Antibody Fv mutations against a Stenotrophomonas monooxygenase

The starting design is an antibody Fv that sits on a mostly helical face of the antibiotic biosynthesis monooxygenase from Stenotrophomonas daejeonensis.

Target: MYGLIGKLKAVPGQRDALISILLDGVSGMPGCLSYIVAQDPADADAIWITEAWDSRASHEASLSLPSVQAAIAKGRPLIAGFEQRIETSPVGGHGIGTTA

Starting design: VH: DVQLQESGPSLVKPSQTLSLTCSVTGDSITSDLWSWIRKFPGNRLEYMGYVFLGVVTFYNPSLKSRISITRDTSKNQYYLDLNSVTTEDTATYYCANGQFDYWGQGTLVTVSA VL: DIVLTQSPATLSVTPGNSVSLSCRASQSVSIFLHWYQQKSHESPRLLIKAASVRASGIPSRFSGSGSGTDFTLSINSVETEDFGMYFCQQFDSFPDTFGGGTKLEIK

Predicted starting complex, target first:
Amino acid sequence: MYGLIGKLKAVPGQRDALISILLDGVSGMPGCLSYIVAQDPADADAIWITEAWDSRASHEASLSLPSVQAAIAKGRPLIAGFEQRIETSPVGGHGIGTTA
Amino acid sequence: DVQLQESGPSLVKPSQTLSLTCSVTGDSITSDLWSWIRKFPGNRLEYMGYVFLGVVTFYNPSLKSRISITRDTSKNQYYLDLNSVTTEDTATYYCANGQFDYWGQGTLVTVSA
Amino acid sequence: DIVLTQSPATLSVTPGNSVSLSCRASQSVSIFLHWYQQKSHESPRLLIKAASVRASGIPSRFSGSGSGTDFTLSINSVETEDFGMYFCQQFDSFPDTFGGGTKLEIK
């Protein structure tokens, strides 16, 4: 499994719009086991995204999906910055998609 | 403060490749998305494309097989290559960040024999 | 591609008066529209983000409104430094597209 934990900043006042764009873009992604978009409770402009994928290749392939490309393009002007990008190696958990 | 500055040739012959550099100061190019926009004579603006994460590029379909946008994080620069230019590619070329709140000054590129 | 139609093409105004500039989209772009000012020999300057939010450093006499297909840039009490070109840009559907512009000029 391949994991990503990211933090990004929205343009002030646009966090909810950016979250909506992100959530619209993440349906139907082959190999995606979990994709969680969260508000940062300490920073009104910050968004955390926690991802789990069956492989790095599945994540890379997702960037070519029409829905993901549309979300990136639409969200682009509302992103003030990309603050963190952390790769992980998930070993399991509750609520993630089945690998069986 | 973030500053963007375009550089490259002001004159390019038809059929050649137009190559431009955007130099970014005041921020790392790894922290944003980076765009190229051009303005034709007659005030028509065209969004050309962007680079994201160094390997993710999105191009206007009108330019597809001709355009390449790349970056070099060690130089804090990103680049535009436009292949097989014609006089129709004569325009002022701008670099801009993802929010479009920072733009370069623009560079006029003329395509003529 | 989404077509943005700006009207009027040219707007003549006496300084101190107020004006409204129109941008109409060929299909809904929700709130995903920016407004720019561009003076002669300058790069575009972002004025209004996402239909209604003033960009940093933009005077309060500028305001934006609208959603969907119809958008308005309002300038209250036009000042001499406001003359120039104004463009709208949609970013709802890639590729981003721009309007043809409105020239604001002294009457």

Every structure and outcome here comes from a computer model, and none from an assay. Numbering is sequential along each chain, and residues without a heavy-chain or light-chain label are the target's.

Target Arg76 is central, surrounded by heavy-chain Leu33, Tyr47, Tyr50 and Phe100 and forming a salt bridge with light-chain Asp96. Light-chain Phe32 and Phe91 together cover Ile21, Pro77 and Leu78, while light-chain Asp92 pairs with Lys74. The second heavy-chain loop, CDR-H2, reaches Leu63, Gln69, Ile72 and Phe82.

1. With alanine in place of light-chain Phe32, the mutant ranks worse than the starting design. The CDR-L1 ring lies against Ile21, Lys74 and Leu78, and without it the model cannot place the antibody reliably. A methyl group is probably too small to cover this largely nonpolar patch.

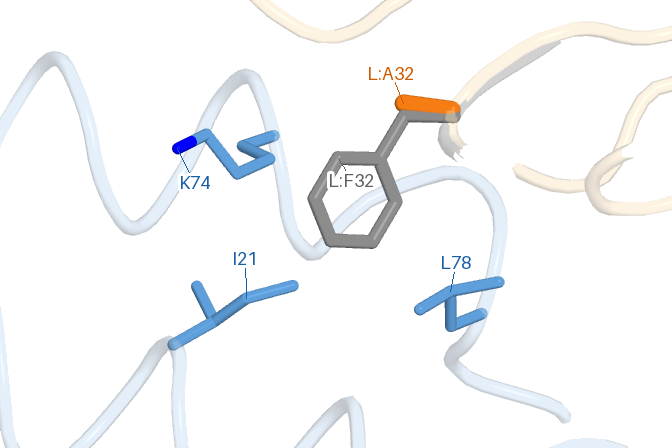
Light-chain Phe32 (gray) to alanine (orange), overlaid on the earlier pose, with target Ile21, Lys74 and Leu78 (blue). Throughout, dashed lines are the polar contacts of just the one model drawn; the text goes by what most predictions agree on, which may be fewer bonds.

2. Glycine in place of heavy-chain Gln99 is predicted to boost binding greatly, and this mutant becomes the incumbent. The CDR-H3 glutamine rests on Val11 and Ala80, whereas glycine only grazes Arg76 and Pro77. Arg76 trades its salt bridge with light-chain Asp96 for one with heavy-chain Asp32, heavy-chain Leu33 reaches Ile72, and light-chain Val53 meets Val11. Removing the side chain may let the surrounding loops settle more snugly.

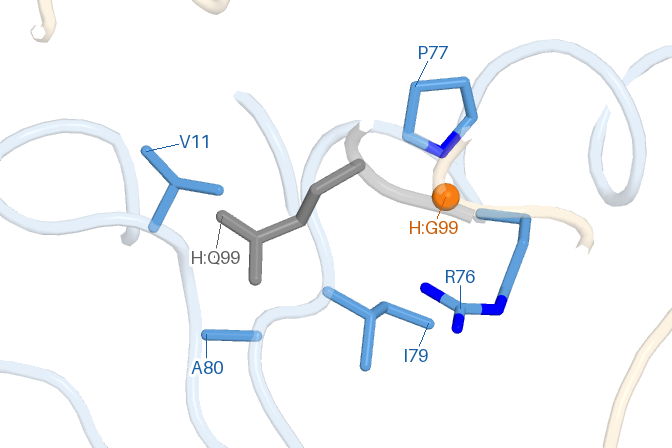
Heavy-chain Gln99 to glycine, with target Val11, Arg76, Pro77 and Ala80.

3. Histidine in place of heavy-chain Gly98 ranks about level with the incumbent, which stays. Where glycine has little contact, histidine hydrogen-bonds to the backbone of Arg76 and Ile79 and leans on Phe82. The pose shifts, however, breaking the heavy-chain Asp32 salt bridge and the hydrogen bond from heavy-chain Tyr50 to the Gln69 backbone. Gains and losses appear to cancel.

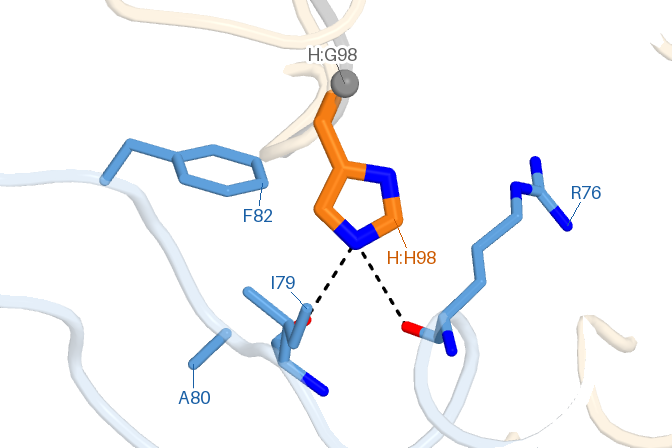
Heavy-chain Gly98 to histidine, overlaid in the new pose, with target Arg76, Ile79 and Phe82.

4. Leucine in place of light-chain Phe32 makes a poorer predicted binder. In a shifted pose, leucine keeps Leu78 and finds Val11 but gives up Ile21 and Lys74. Taken with the alanine result, this suggests that the site needs the ring's breadth as well as its hydrophobicity.

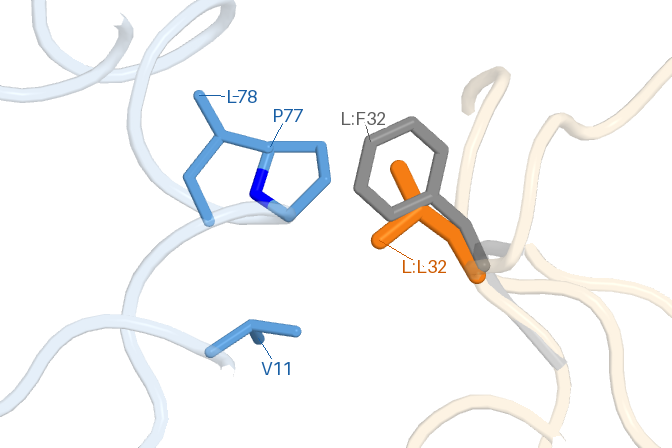
Light-chain Phe32 to leucine, overlaid in the new pose, with target Val11, Pro77 and Leu78.

5. The mutant with glycine in place of light-chain Phe94 comes out behind in the prediction. This CDR-L3 position loses its contact with Ala73, and heavy-chain Tyr50 lets go of both Ala73 and the Gln69 backbone. The ring may therefore also brace nearby heavy-chain contacts.

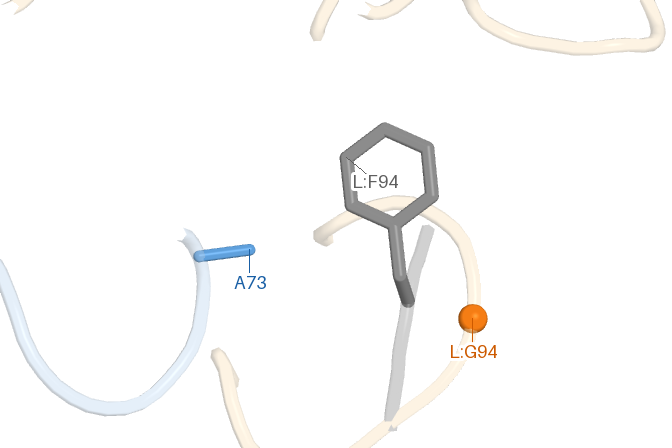
Light-chain Phe94 to glycine, with target Ala73.

6. Threonine in place of light-chain Ile31 ranks better and is carried forward. Both side chains merely brush Gln14, but neighbouring light-chain Phe32 adds a contact with Ala17. The benefit seems indirect, with the smaller, more polar residue perhaps letting that ring seat more fully.

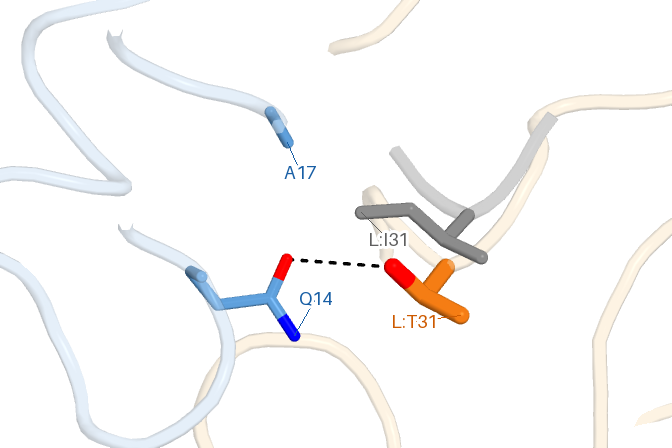
Light-chain Ile31 to threonine, with target Gln14 and Ala17.

7. Histidine in place of heavy-chain Gly98, now on the incumbent carrying light-chain Thr31, comes out far behind in the prediction. Histidine again bonds to the backbone of Arg76 and Ile79, the pose moves, and heavy-chain Asp32 and Tyr50 lose their links to Arg76 and Gln69, respectively. Heavy-chain Tyr50 also leaves Ala73. Such similar contacts do not fully explain the different outcome, but a mutation's effect evidently can depend on its background.

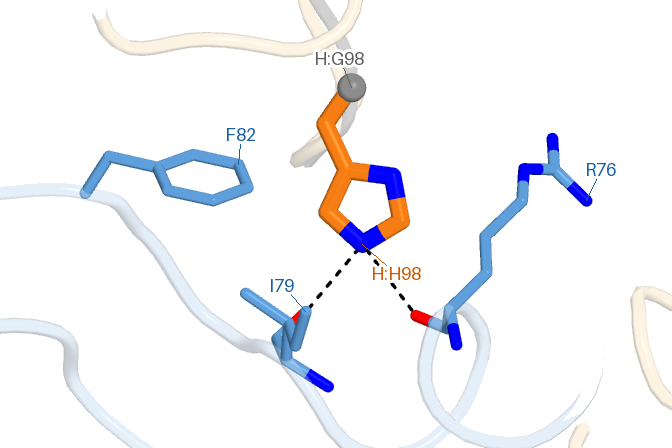
Heavy-chain Gly98 to histidine, overlaid in the new pose, with target Arg76, Ile79 and Phe82.

8. With glutamate in place of light-chain Phe94, the Fv is much less likely to bind, by the model. No dependable arrangement of the complex emerges. The ring's partner, Ala73, offers only a methyl group, which is plausibly a poor neighbour for a charged carboxylate.

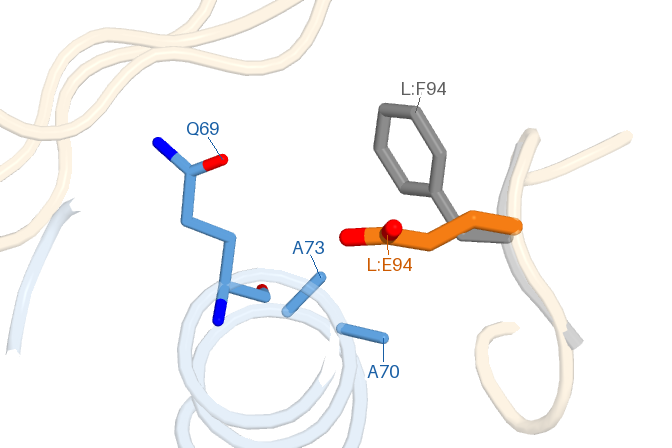
Light-chain Phe94 to glutamate, overlaid on the earlier pose, with target Gln69, Ala70 and Ala73.

9. Serine in place of heavy-chain Asp32 is predicted to diminish binding sharply. The salt bridge to Arg76 disappears, and serine only skims Phe82. Heavy-chain Tyr47 and Tyr50 take up contact with Arg76, while heavy-chain Tyr50 and Thr57 lose their hydrogen bonds to Gln69. Neutral partners apparently cannot make up for the charge pair.

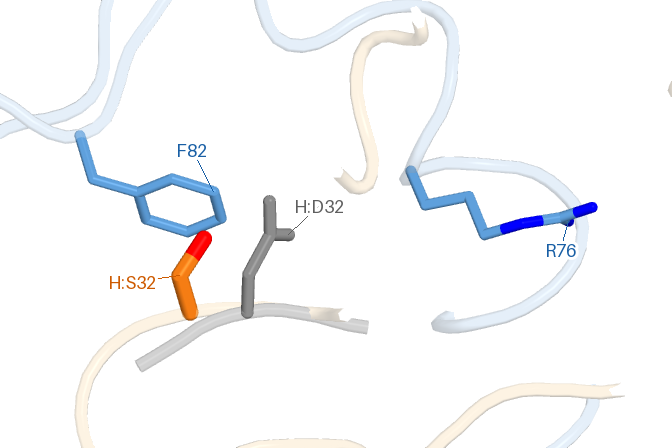
Heavy-chain Asp32 to serine, with target Arg76 and Phe82.

10. Tyrosine in place of light-chain Phe91 ranks far worse. The ring keeps Pro77 but exchanges Leu78 for Lys74, and heavy-chain Tyr50 and Thr57 again release Gln69. The added hydroxyl may be hard to bury against proline and leucine, displacing the ring and disturbing contacts further away.

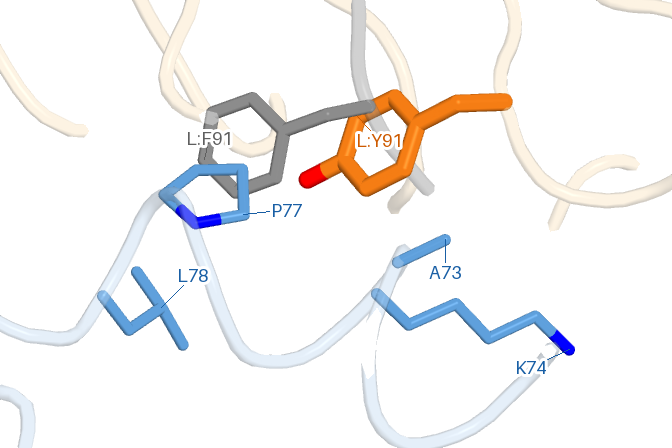
Light-chain Phe91 to tyrosine, with target Lys74, Pro77 and Leu78.

11. Putting tyrosine in place of light-chain Lys49 gives a much poorer predicted binder. This framework lysine lies against Val11, and the mutant has no trustworthy pose. A rigid ring may not fit where a flexible chain does, though there are no reliable new contacts to confirm this.

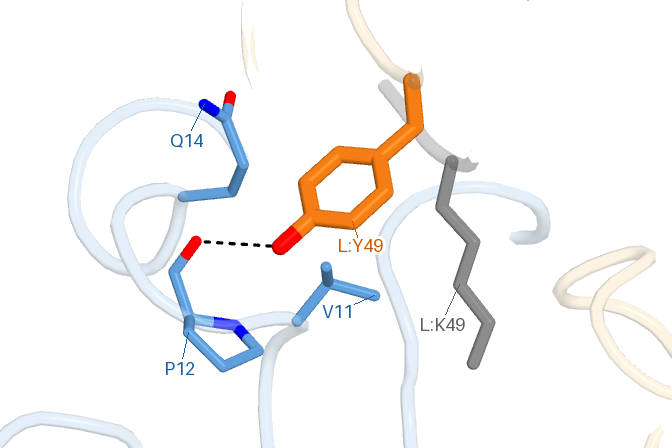
Light-chain Lys49 to tyrosine, with target Val11, Pro12 and Gln14.

12. Tyrosine in place of light-chain Phe94 is predicted to diminish binding. The ring still covers Ala73, and the contact lost is between heavy-chain Phe52 and Leu63, so the cause is unclear. Alongside glycine and glutamate, the result suggests a preference for a large, wholly nonpolar side chain.

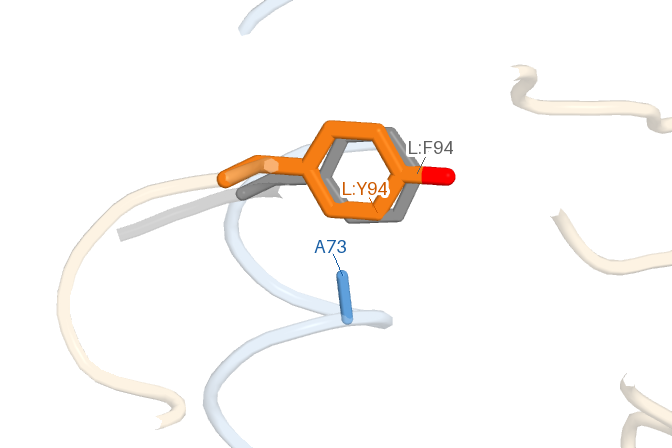
Light-chain Phe94 to tyrosine, with target Ala73.

13. The mutant with glutamate in place of heavy-chain Leu53 ranks far worse. Leucine hardly reaches Leu63, whereas glutamate lies against it and forms a salt bridge with Arg85. Meanwhile, heavy-chain Asp32 loses Arg76, heavy-chain Tyr50 its bond to Gln69, and heavy-chain Phe52 its contact with Leu63. The new charge pair seems to cost more than it contributes.

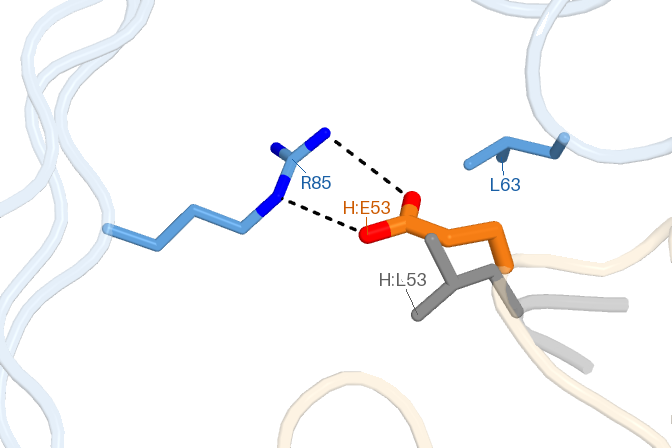
Heavy-chain Leu53 to glutamate, with target Leu63 and Arg85.

14. Threonine in place of heavy-chain Val56 comes out ahead in the prediction, giving a new incumbent. It keeps valine's contact with Leu63 and adds hydrogen bonds to Ser64, Gln69 and the Leu63 backbone. Heavy-chain Val55 also settles onto Leu63. Threonine has nearly valine's shape, so it can probably satisfy these polar groups without upsetting the fit.

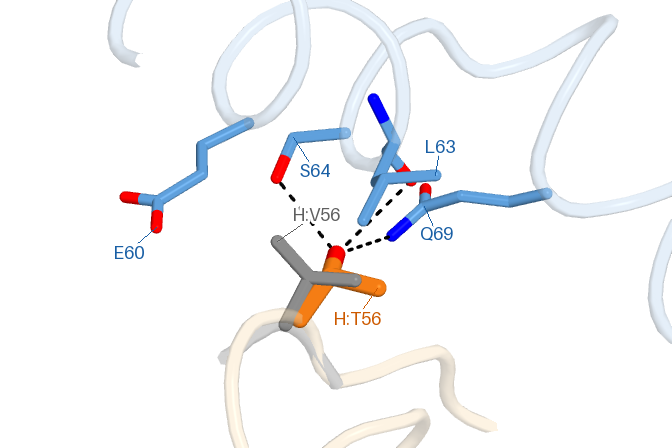
Heavy-chain Val56 to threonine, with target Leu63, Ser64 and Gln69.

15. Glutamine in place of heavy-chain Tyr50 leaves the Fv much less likely to bind, by the model. Tyrosine covers Ile72 and Ala73 while bonding to the Gln69 backbone, but glutamine makes only glancing contact. Heavy-chain Thr56 also loses its bonds to Ser64 and Gln69. The ring likely supplies both a packing surface and the reach to position its hydroxyl.

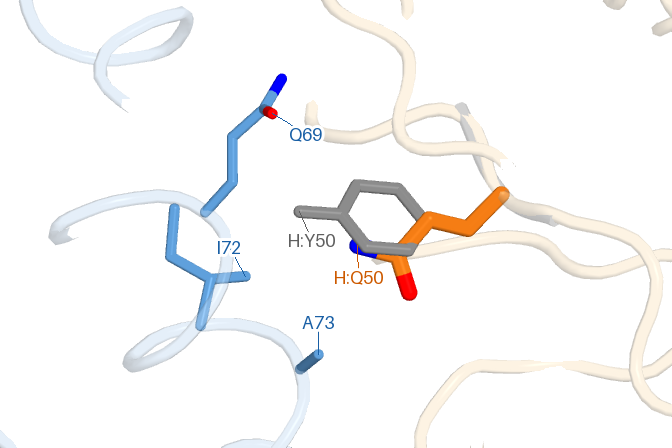
Heavy-chain Tyr50 to glutamine, with target Gln69, Ile72 and Ala73.

16. With arginine in place of heavy-chain Ser31, the ranking is essentially unchanged and the incumbent stays. Either residue scarcely meets Phe82, and the added charge appears to find no partner at this edge of the interface.

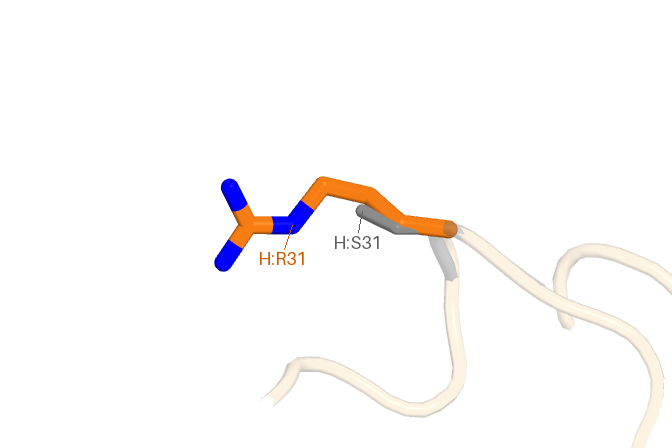
Heavy-chain Ser31 to arginine, with no target residue near enough to draw.

17. Asparagine in place of light-chain Asp92 yields a far poorer predicted binder. The salt bridge with Lys74 dwindles to a faint contact. Because the two side chains are so close in size and shape, the missing negative charge is the likely cause.

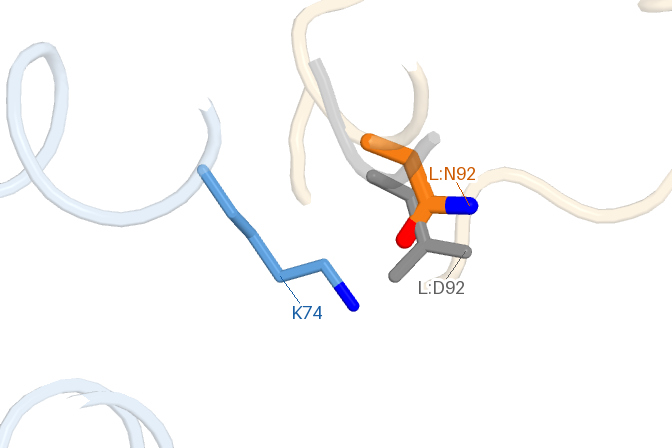
Light-chain Asp92 to asparagine, with target Lys74.

The best design overall is mutant 14, which carries heavy-chain Gly99, heavy-chain Thr56 and light-chain Thr31. It ranks far better than the starting design, and its interface is predicted with confidence.

Final design: VH: DVQLQESGPSLVKPSQTLSLTCSVTGDSITSDLWSWIRKFPGNRLEYMGYVFLGVTTFYNPSLKSRISITRDTSKNQYYLDLNSVTTEDTATYYCANGGFDYWGQGTLVTVSA VL: DIVLTQSPATLSVTPGNSVSLSCRASQSVSTFLHWYQQKSHESPRLLIKAASVRASGIPSRFSGSGSGTDFTLSINSVETEDFGMYFCQQFDSFPDTFGGGTKLEIK

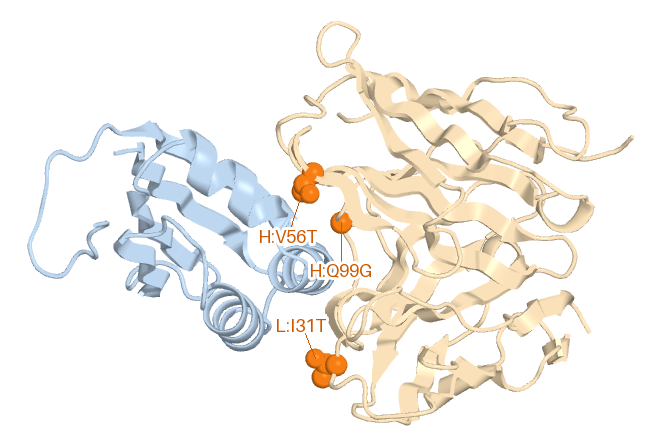
The whole final complex, with the target pale blue, the binder pale orange and side chains that differ from the start as orange spheres.

Against this target, the predictions favor two acidic anchors: heavy-chain Asp32 for Arg76 and light-chain Asp92 for Lys74. Around them, they favor phenylalanine at light-chain 32, 91 and 94, covering Ala17, Ile21, Ala73, Pro77 and Leu78. Hydroxyl groups suit places where a hydrogen-bond partner is waiting, as with heavy-chain Tyr50 at Gln69 and heavy-chain Thr56 at Leu63, Ser64 and Gln69. Glycine at heavy-chain 99 and threonine at light-chain 31 seem to help by letting other residues fit, and lysine is preferred to tyrosine at light-chain 49.

The predictions argue against neutralizing either aspartate, replacing those rings with smaller side chains, or adding polarity at light-chain 91 or 94. They also discourage new contacts that displace established ones, as with histidine at heavy-chain 98 or glutamate at heavy-chain 53. An extra hydrogen bond or salt bridge looks most promising when the existing contacts from Gln69 to Leu78 stay intact.